The target was ribosomal RNA small subunit methyltransferase E from Bacteroidota. The site considered here consisted mostly of loops, with a few strand and helix residues, and mixed hydrophobic side chains with charged ones.

Target sequence: MQIFYEPKIVENGGYLDPVESNHCVKVLRKREGDVIHIINGQGQLFEAEITDANARRCQVRILTETKEDPPAYVCHIAFAPTKNIDRTEWFVEKSTEIGIGIISPIFSMNSERRNLKNDRLDKIITSAVKQSGALWRPVLNELADFKTFIKQSFTGDKFIAHCHEDGDKPHLQDVVSRAKDTLVLIGPEGDFGPDEVKMARDLGFRSVSLGSARLRTETAALVACHIINLKNA

Starting nanobody (VHH): EVQLLESGGGEVQPGGSLRLSCAASGFTDNDGSMSWYRQAPGKQREWVSHIYANGYALYAESVKGRFTISRDNAKNTLYLQMSSLRAEDTAVYYCARPYVVDDIATKVWGQGTLVTVKP

Folding the sequences together gives this model.
Amino acid sequence: MQIFYEPKIVENGGYLDPVESNHCVKVLRKREGDVIHIINGQGQLFEAEITDANARRCQVRILTETKEDPPAYVCHIAFAPTKNIDRTEWFVEKSTEIGIGIISPIFSMNSERRNLKNDRLDKIITSAVKQSGALWRPVLNELADFKTFIKQSFTGDKFIAHCHEDGDKPHLQDVVSRAKDTLVLIGPEGDFGPDEVKMARDLGFRSVSLGSARLRTETAALVACHIINLKNA
Amino acid sequence: EVQLLESGGGEVQPGGSLRLSCAASGFTDNDGSMSWYRQAPGKQREWVSHIYANGYALYAESVKGRFTISRDNAKNTLYLQMSSLRAEDTAVYYCARPYVVDDIATKVWGQGTLVTVKP
């Protein structure tokens, strides 16, 4: 099923943006009278008939709509973007397919990447949402400093994944709760520093393990995302 | 025993405003997500708005820009500020939140509060 993304489809009177219009009309060769599916990323799926197959401003008439409730919980991953941006893009794409709610890039003491442009990541999210058919688009936050980020008020479960010795450090899967907003911090390849772990713990983050194997940052982030999602399946 | 109790409904003219409240009691945590739903006469119940524990809010397209959801975690109270009300907003409004007991999630509902927008 070919899905188009237009967050303002109702508000704008039934128009696809220029990129989606070109894809619809020129690439896929859709014509007036053809029925397409449109998502707004806000829980709605529209079945719509093309009324003007304009390659720069495709117009449709909405025939039916399906509404999906939002998730009962937020899957929130804060992670250090990788030195090789391709691995960060991979995480953003795959976590979107799995059903992540909030993606928060952070930089910490051992981070190699301290600047990030969201434009390409936003396009990757849009593509992944259309590919998976998810009706709820995740939020991508701007890159933030670790210390500033963890001082924000989070009222759900808060975890920090790391490899340091920390007494009883349970596996995330054993402590994640069903139907509860959940934030997991995932560090750079050099891990969080001991002082950063202590600071997070002083602010109520609980230390967790993601298993005995050493995972790359993007892998750890995806594993954490999937564990939260699986607990709520 | 957990309860959700809505209040603030009433009659209003088109274009008017109302503020709904939902008081939560008996919950052993205060960090779950909360939602507003509504049910118009003869219609199925539909989602209106959702607020996550961290304050991030989502809205159904039909109410976006007119309704604002908020919560006061200290008072365990959920709010819905409604403005620019229309006849199609007439419904019984319900608040809901998840509640997990013994790793089984259920959705707890309030009894509802009626909002009537007169023509």

All structures and changes in binding came from computation, and none was measured in the lab. Each design was made from, and compared with, the best one so far, called the baseline. Residues are numbered sequentially along each chain, without an antibody numbering scheme.

The first design combined p.Ser33Leu in CDR1 with p.Tyr52Met in CDR2. The starting nanobody could not be placed reliably on the target, so neither original residue had known partners. Predicted binding after these mutations was reduced. The variant's placement was also uncertain, leaving no contacts to explain the result.

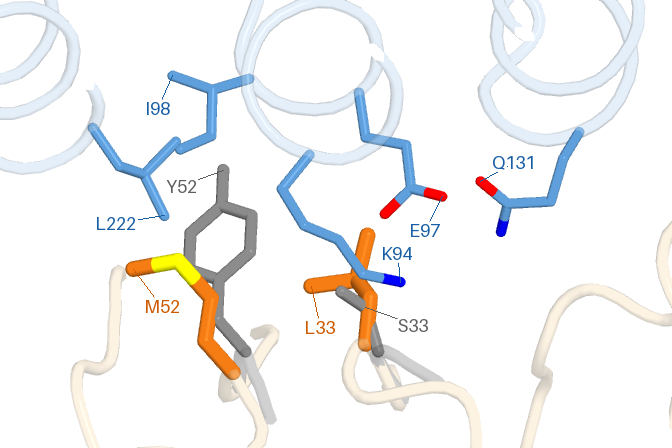
p.Tyr52Met and p.Ser33Leu near target Lys94, Glu97 and Ile98, with the old binder laid onto the new pose (old side chains gray, new ones orange, target residues blue). The close-ups each come from a single predicted structure, whose polar contacts are dashed; a bond that most other predictions lack is treated as absent in the text.

Next, p.Tyr52Asn alone exchanged the aromatic ring for a small polar amide. The modelled complex seemed more loosely bound than the baseline. No dependable pose emerged to show why.

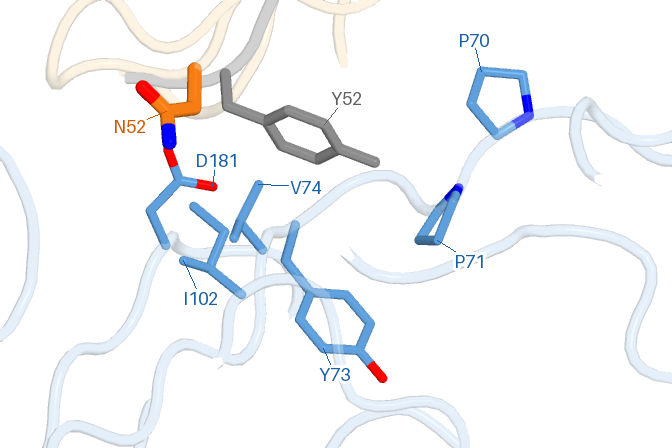
p.Tyr52Asn near target Tyr73, Val74 and Asp181.

Another design introduced two positive side chains, through p.Tyr52Arg and, in CDR3, p.Asp103Lys. Per the model, the pair impaired recognition of the target. The pose remained unresolved, and the two effects could not be separated.

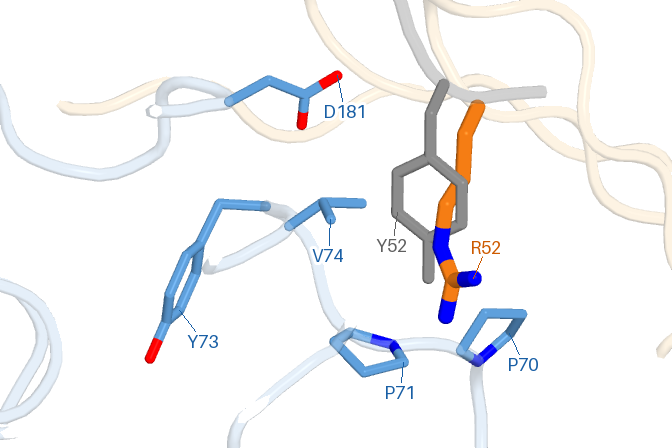
p.Tyr52Arg near target Pro71, Tyr73 and Asp181.

The mutation p.Tyr52Leu kept a hydrophobic side chain but removed the ring and hydroxyl. Computed binding was worse than the baseline's, again without a trustworthy pose. Since both asparagine and leucine fell short, neither polarity nor hydrophobicity alone appeared to replace tyrosine.

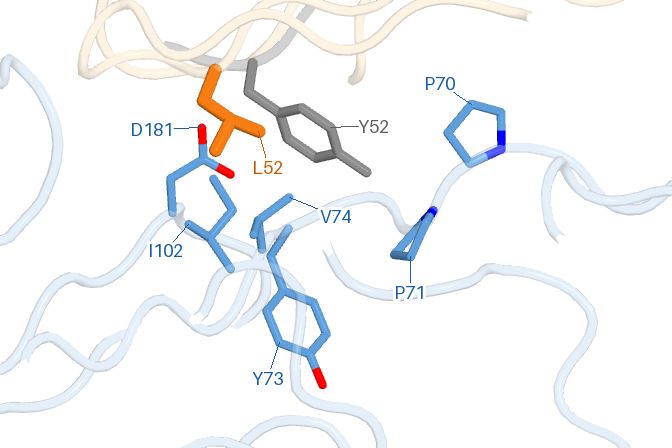
p.Tyr52Leu near target Tyr73, Val74 and Ile102.

Still on the starting sequence, p.Leu58Arg replaced a CDR2 leucine, whose contacts were unknown, with a long, positive side chain. Predicted binding improved greatly, and this design became the baseline. The nanobody now had a defined pose, with its Arg58 lying against target Trp136 and hydrogen bonding to the backbone of target Arg137. A guanidinium group can both stack on an aromatic ring and donate hydrogen bonds, which plausibly anchored the loop.

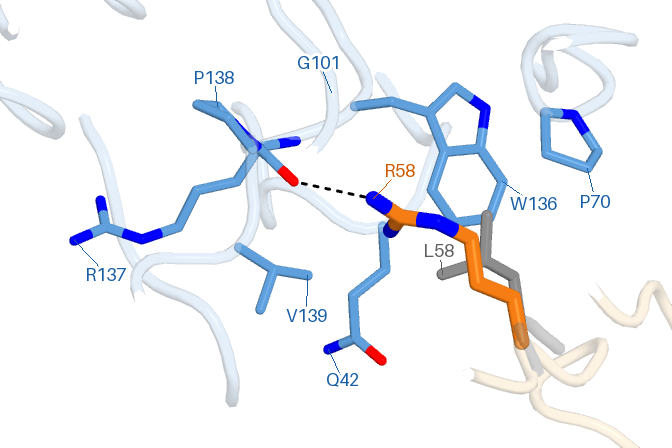
p.Leu58Arg near target Trp136 and Arg137.

With Arg58 carried forward, p.Asp29Phe was paired with p.Tyr52Ile. Binder Asp29 had formed a salt bridge with target Lys180, while Tyr52 had rested against target Tyr73, Val74 and Asp181. The modelled complex seemed far more loosely bound. Phe29 found no stable partner, and Ile52 kept only target Val74. Despite new hydrogen bonds elsewhere, losing both a charge pair and a broad aromatic surface was probably costly.

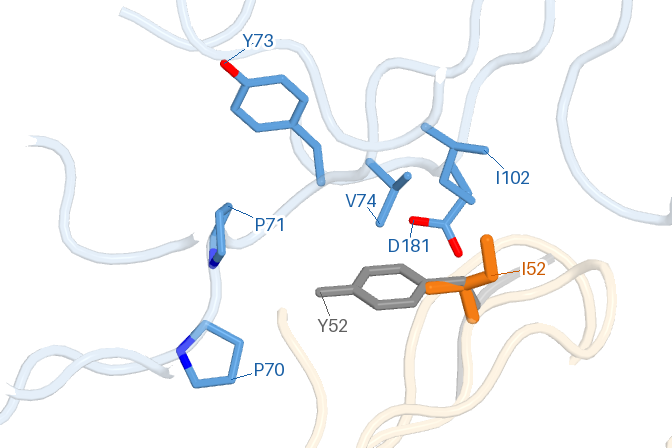
p.Tyr52Ile near target Tyr73, Val74 and Asp181.

The next design joined p.Arg58Asp, at the contact with target Trp136 and Arg137, to p.Pro98Leu, at a CDR3 proline that had grazed target Ala179. Per the model, recognition was severely impaired, and the pose became uncertain again. A short, negative aspartate would be unlikely to reproduce arginine's interactions, although replacing the proline may also have disturbed CDR3.

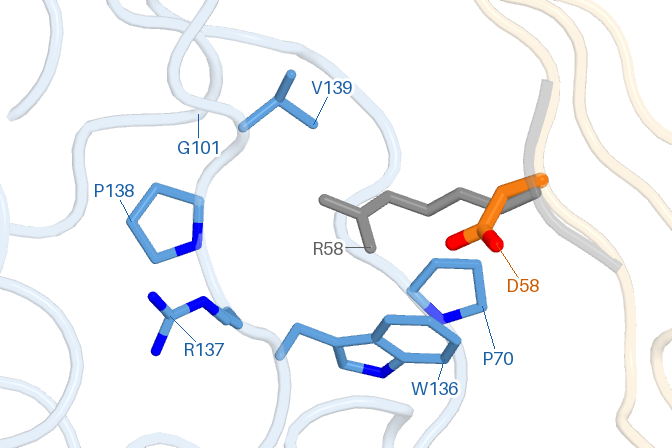
p.Arg58Asp near target Trp136 and Arg137, with the variant laid onto the earlier design's pose.

In CDR3, p.Ala105Gly removed the methyl group of an alanine that had sat against target Arg178. Expected binding was on par with the baseline, which was kept. Gly105 made no lasting contact, suggesting that this small interaction was dispensable.

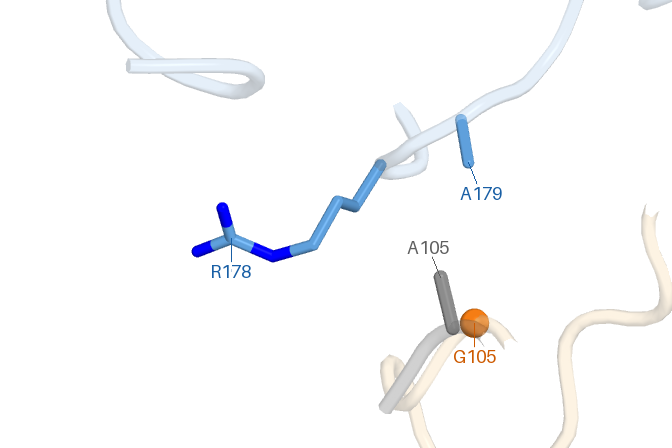
p.Ala105Gly near target Arg178 and Ala179.

At the same position, p.Ala105Leu enlarged the side chain beside target Arg178. Predicted binding fell sharply. Leucine only brushed target Arg178 and Ala179, and distant contacts were lost, including the bridge from binder Asp29 to target Lys180. As glycine had been tolerated, the likely problem was bulk that unsettled the wider interface.

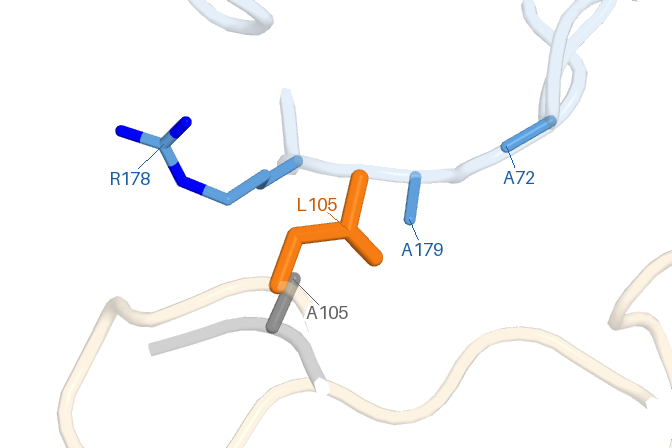
p.Ala105Leu near target Ala72, Arg178 and Ala179, with the old binder laid onto the new pose.

In CDR1, p.Asp31Gln lengthened and neutralized a residue in light contact with target Thr155 and Lys180. The computed complex seemed much more loosely bound. Gln31 lay against target Lys180 and hydrogen bonded to the backbone of target Ala179, but binder Asp29 lost its salt bridge. The new contacts may have displaced a more valuable one.

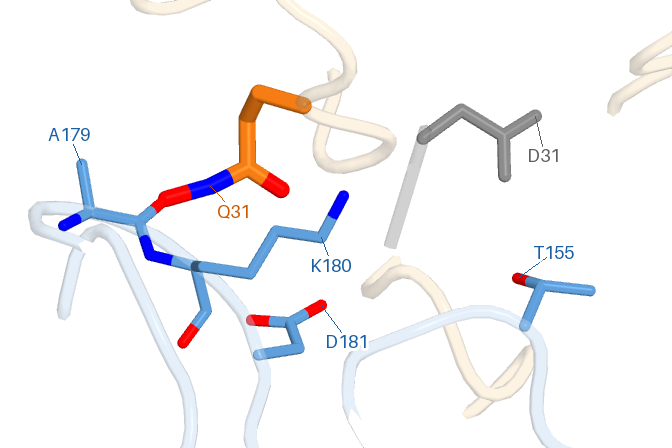
p.Asp31Gln near target Thr155, Ala179 and Lys180.

Then came p.Asn54Ser with p.Arg97Lys. Binder Asn54 had touched target His76 and Phe154, and Arg97 had sat near the similarly charged target Lys180. Per the model, the pair strongly impaired recognition. Ser54 traded its packing for a backbone hydrogen bond to target Thr155, while Lys97 had no consistent partner. Binder Asp29 also lost its salt bridge, and Ser33 its bond to target Asp181, so either mutation may have acted through neighbouring loops.

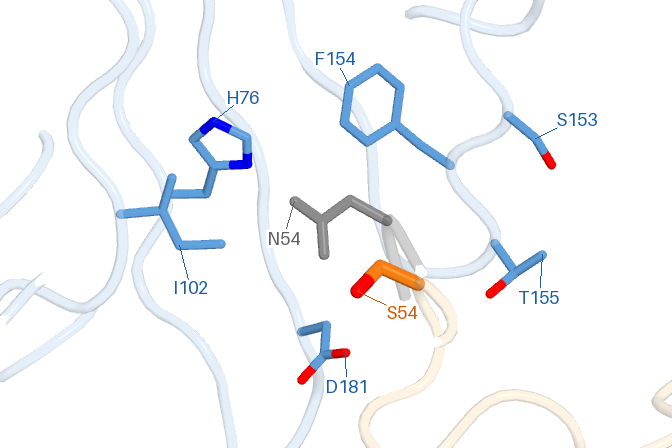
p.Asn54Ser near target His76, Phe154 and Thr155.

Two CDR2 mutations followed, p.Tyr56Leu and p.Arg58Tyr. Tyr56 had leaned on target Val139, and Arg58 had engaged target Trp136 and Arg137. Predicted binding roughly matched the baseline, which stayed in place. Leu56 just reached target Ile102, while Tyr58 packed against target Gln42 and Trp136. An aromatic ring could plausibly stand in for arginine's flat face, and new framework contacts may have offset losses that included binder Asp29's salt bridge.

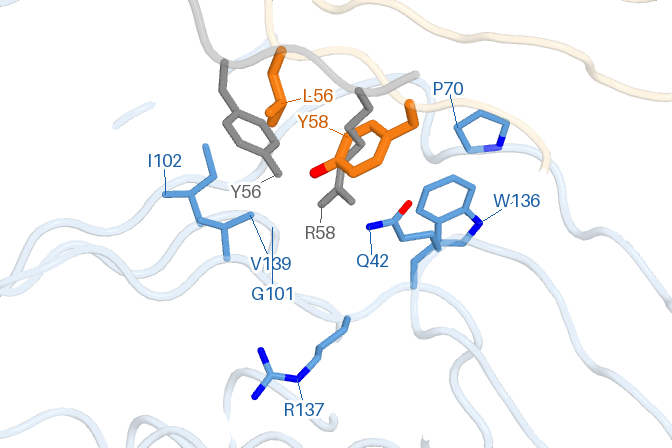
p.Arg58Tyr and p.Tyr56Leu near target Gln42, Ile102, Trp136 and Val139.

The pair p.Asn30Met and p.Ser33Leu made CDR1 more hydrophobic. Asn30 had hydrogen bonded to target Asp157 and, through its backbone, to target Lys180; Ser33 had bonded to target Asp181. Predicted binding was greatly reduced. The pose shifted, with Met30 disengaged and Leu33 against target Pro70 and Ala72. These nonpolar side chains could not donate hydrogen bonds to the aspartates, a likely reason for the decline.

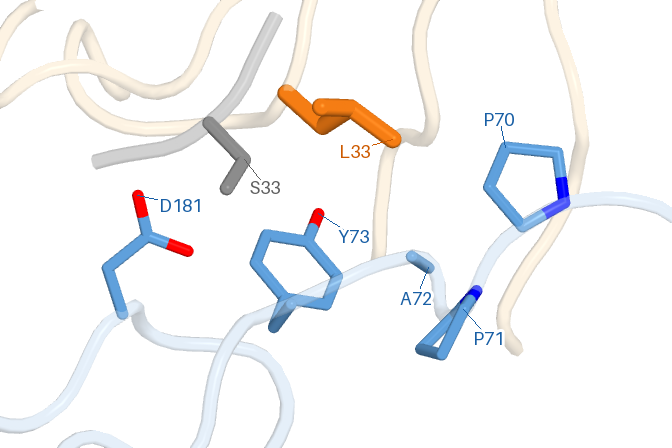
p.Ser33Leu near target Pro70, Ala72 and Asp181.

On its own, p.Asp29Asn removed the charge that had paired with target Lys180 while nearly preserving shape. The modelled complex seemed more loosely bound. Asn29 only skimmed the lysine, which suggested that the salt bridge itself contributed.

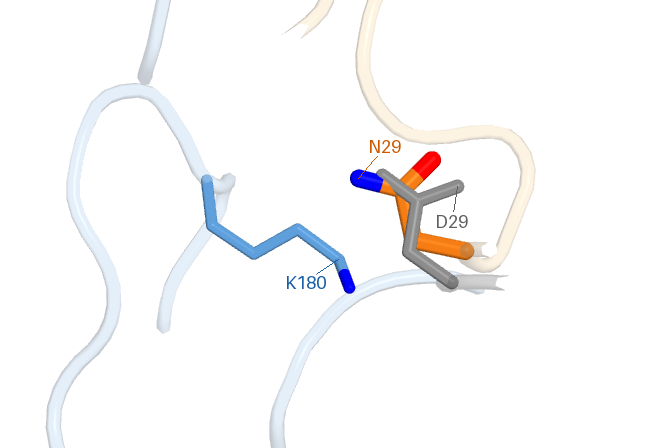
p.Asp29Asn near target Lys180.

Another design combined p.Asn54Tyr, beside target His76 and Phe154, with p.Asp103Lys, which reversed a charge paired with target Lys231. Per the model, recognition was heavily impaired. Tyr54 spread across target Val74, His76, Ile102 and Phe154, but Lys103 retained only a faint contact with target Arg178, and binder Ala53 lost its backbone bond to target Thr155. The extra packing apparently could not repay the lost polar interactions.

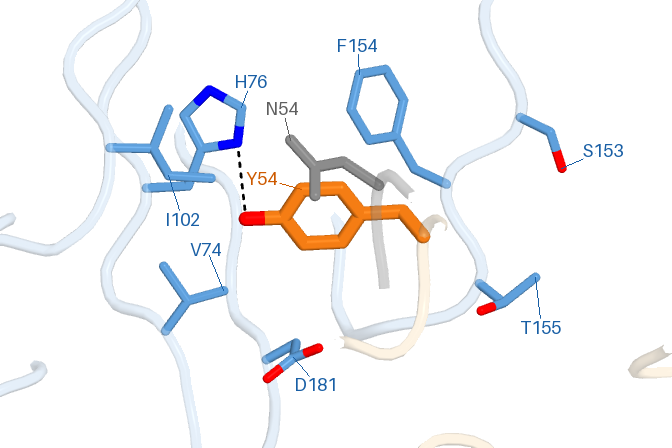
p.Asn54Tyr near target Val74, His76, Ile102 and Phe154.

In CDR2, p.Ala53Ser was combined with p.Tyr56Leu. Ala53 had nestled among target Phe154, Thr155 and Asp181, bonding to the latter two through its backbone, and Tyr56 had touched target Val139. Predicted binding was better than the baseline's, and both mutations were kept. Ser53 preserved alanine's contacts and added hydrogen bonds to the target's Thr155, Asp181 and Gly156 backbone. Leu56 fitted against target Ile102 and Val139, and framework Trp47 gained contact with target Asp69. A small hydroxyl probably suited the polar niche, and leucine the aliphatic patch, but neither mutation was tested alone.

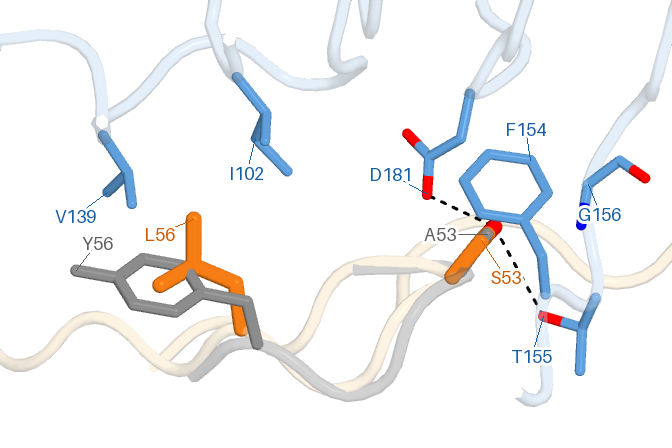
p.Ala53Ser and p.Tyr56Leu near target Ile102, Val139, Thr155, Gly156 and Asp181.

This design, carrying p.Ala53Ser, p.Tyr56Leu and p.Leu58Arg, was the best overall. It had a confidently modelled interface and was predicted to bind far better than the start.

Final sequence: EVQLLESGGGEVQPGGSLRLSCAASGFTDNDGSMSWYRQAPGKQREWVSHIYSNGLARYAESVKGRFTISRDNAKNTLYLQMSSLRAEDTAVYYCARPYVVDDIATKVWGQGTLVTVKP

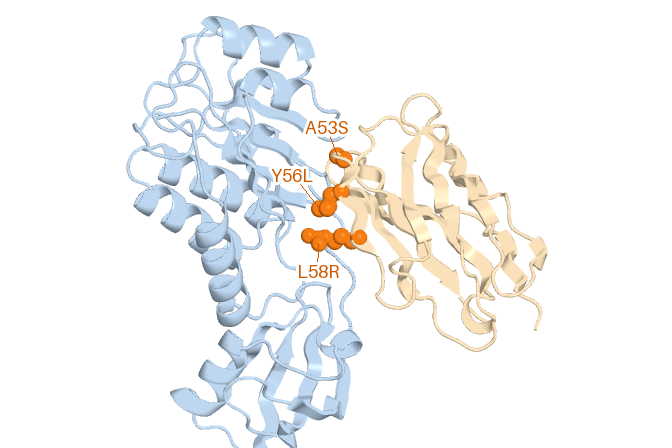
The whole final complex, with the target pale blue, the binder pale orange and side chains differing from the start as orange spheres.

For this target, the predictions favored an interface centred on the binder's CDR2. Position 58 called for a flat group against target Trp136, with arginine adding a bond to the target backbone and tyrosine tolerated alongside Leu56. Position 52 did best as tyrosine, spanning target Tyr73, Val74 and Asp181. A small hydrogen-bonding serine at 53 and an aliphatic leucine at 56 were favored together, with Asn54 retained beside target Phe154.

Around that core, the predictions favored polar support: binder Asp29 and Asp103 opposite target Lys180 and Lys231, and binder Asn30 and Ser33 bonded to target Asp157 and Asp181. They argued against neutralizing position 29, glutamine at 31 and bulk at 105. Designs with aspartate at 58, lysine at 103 or hydrophobic residues at 30 and 33 also fared poorly, though these were tested only in pairs of mutations. Added contacts tended to be favored when they left the existing polar network intact.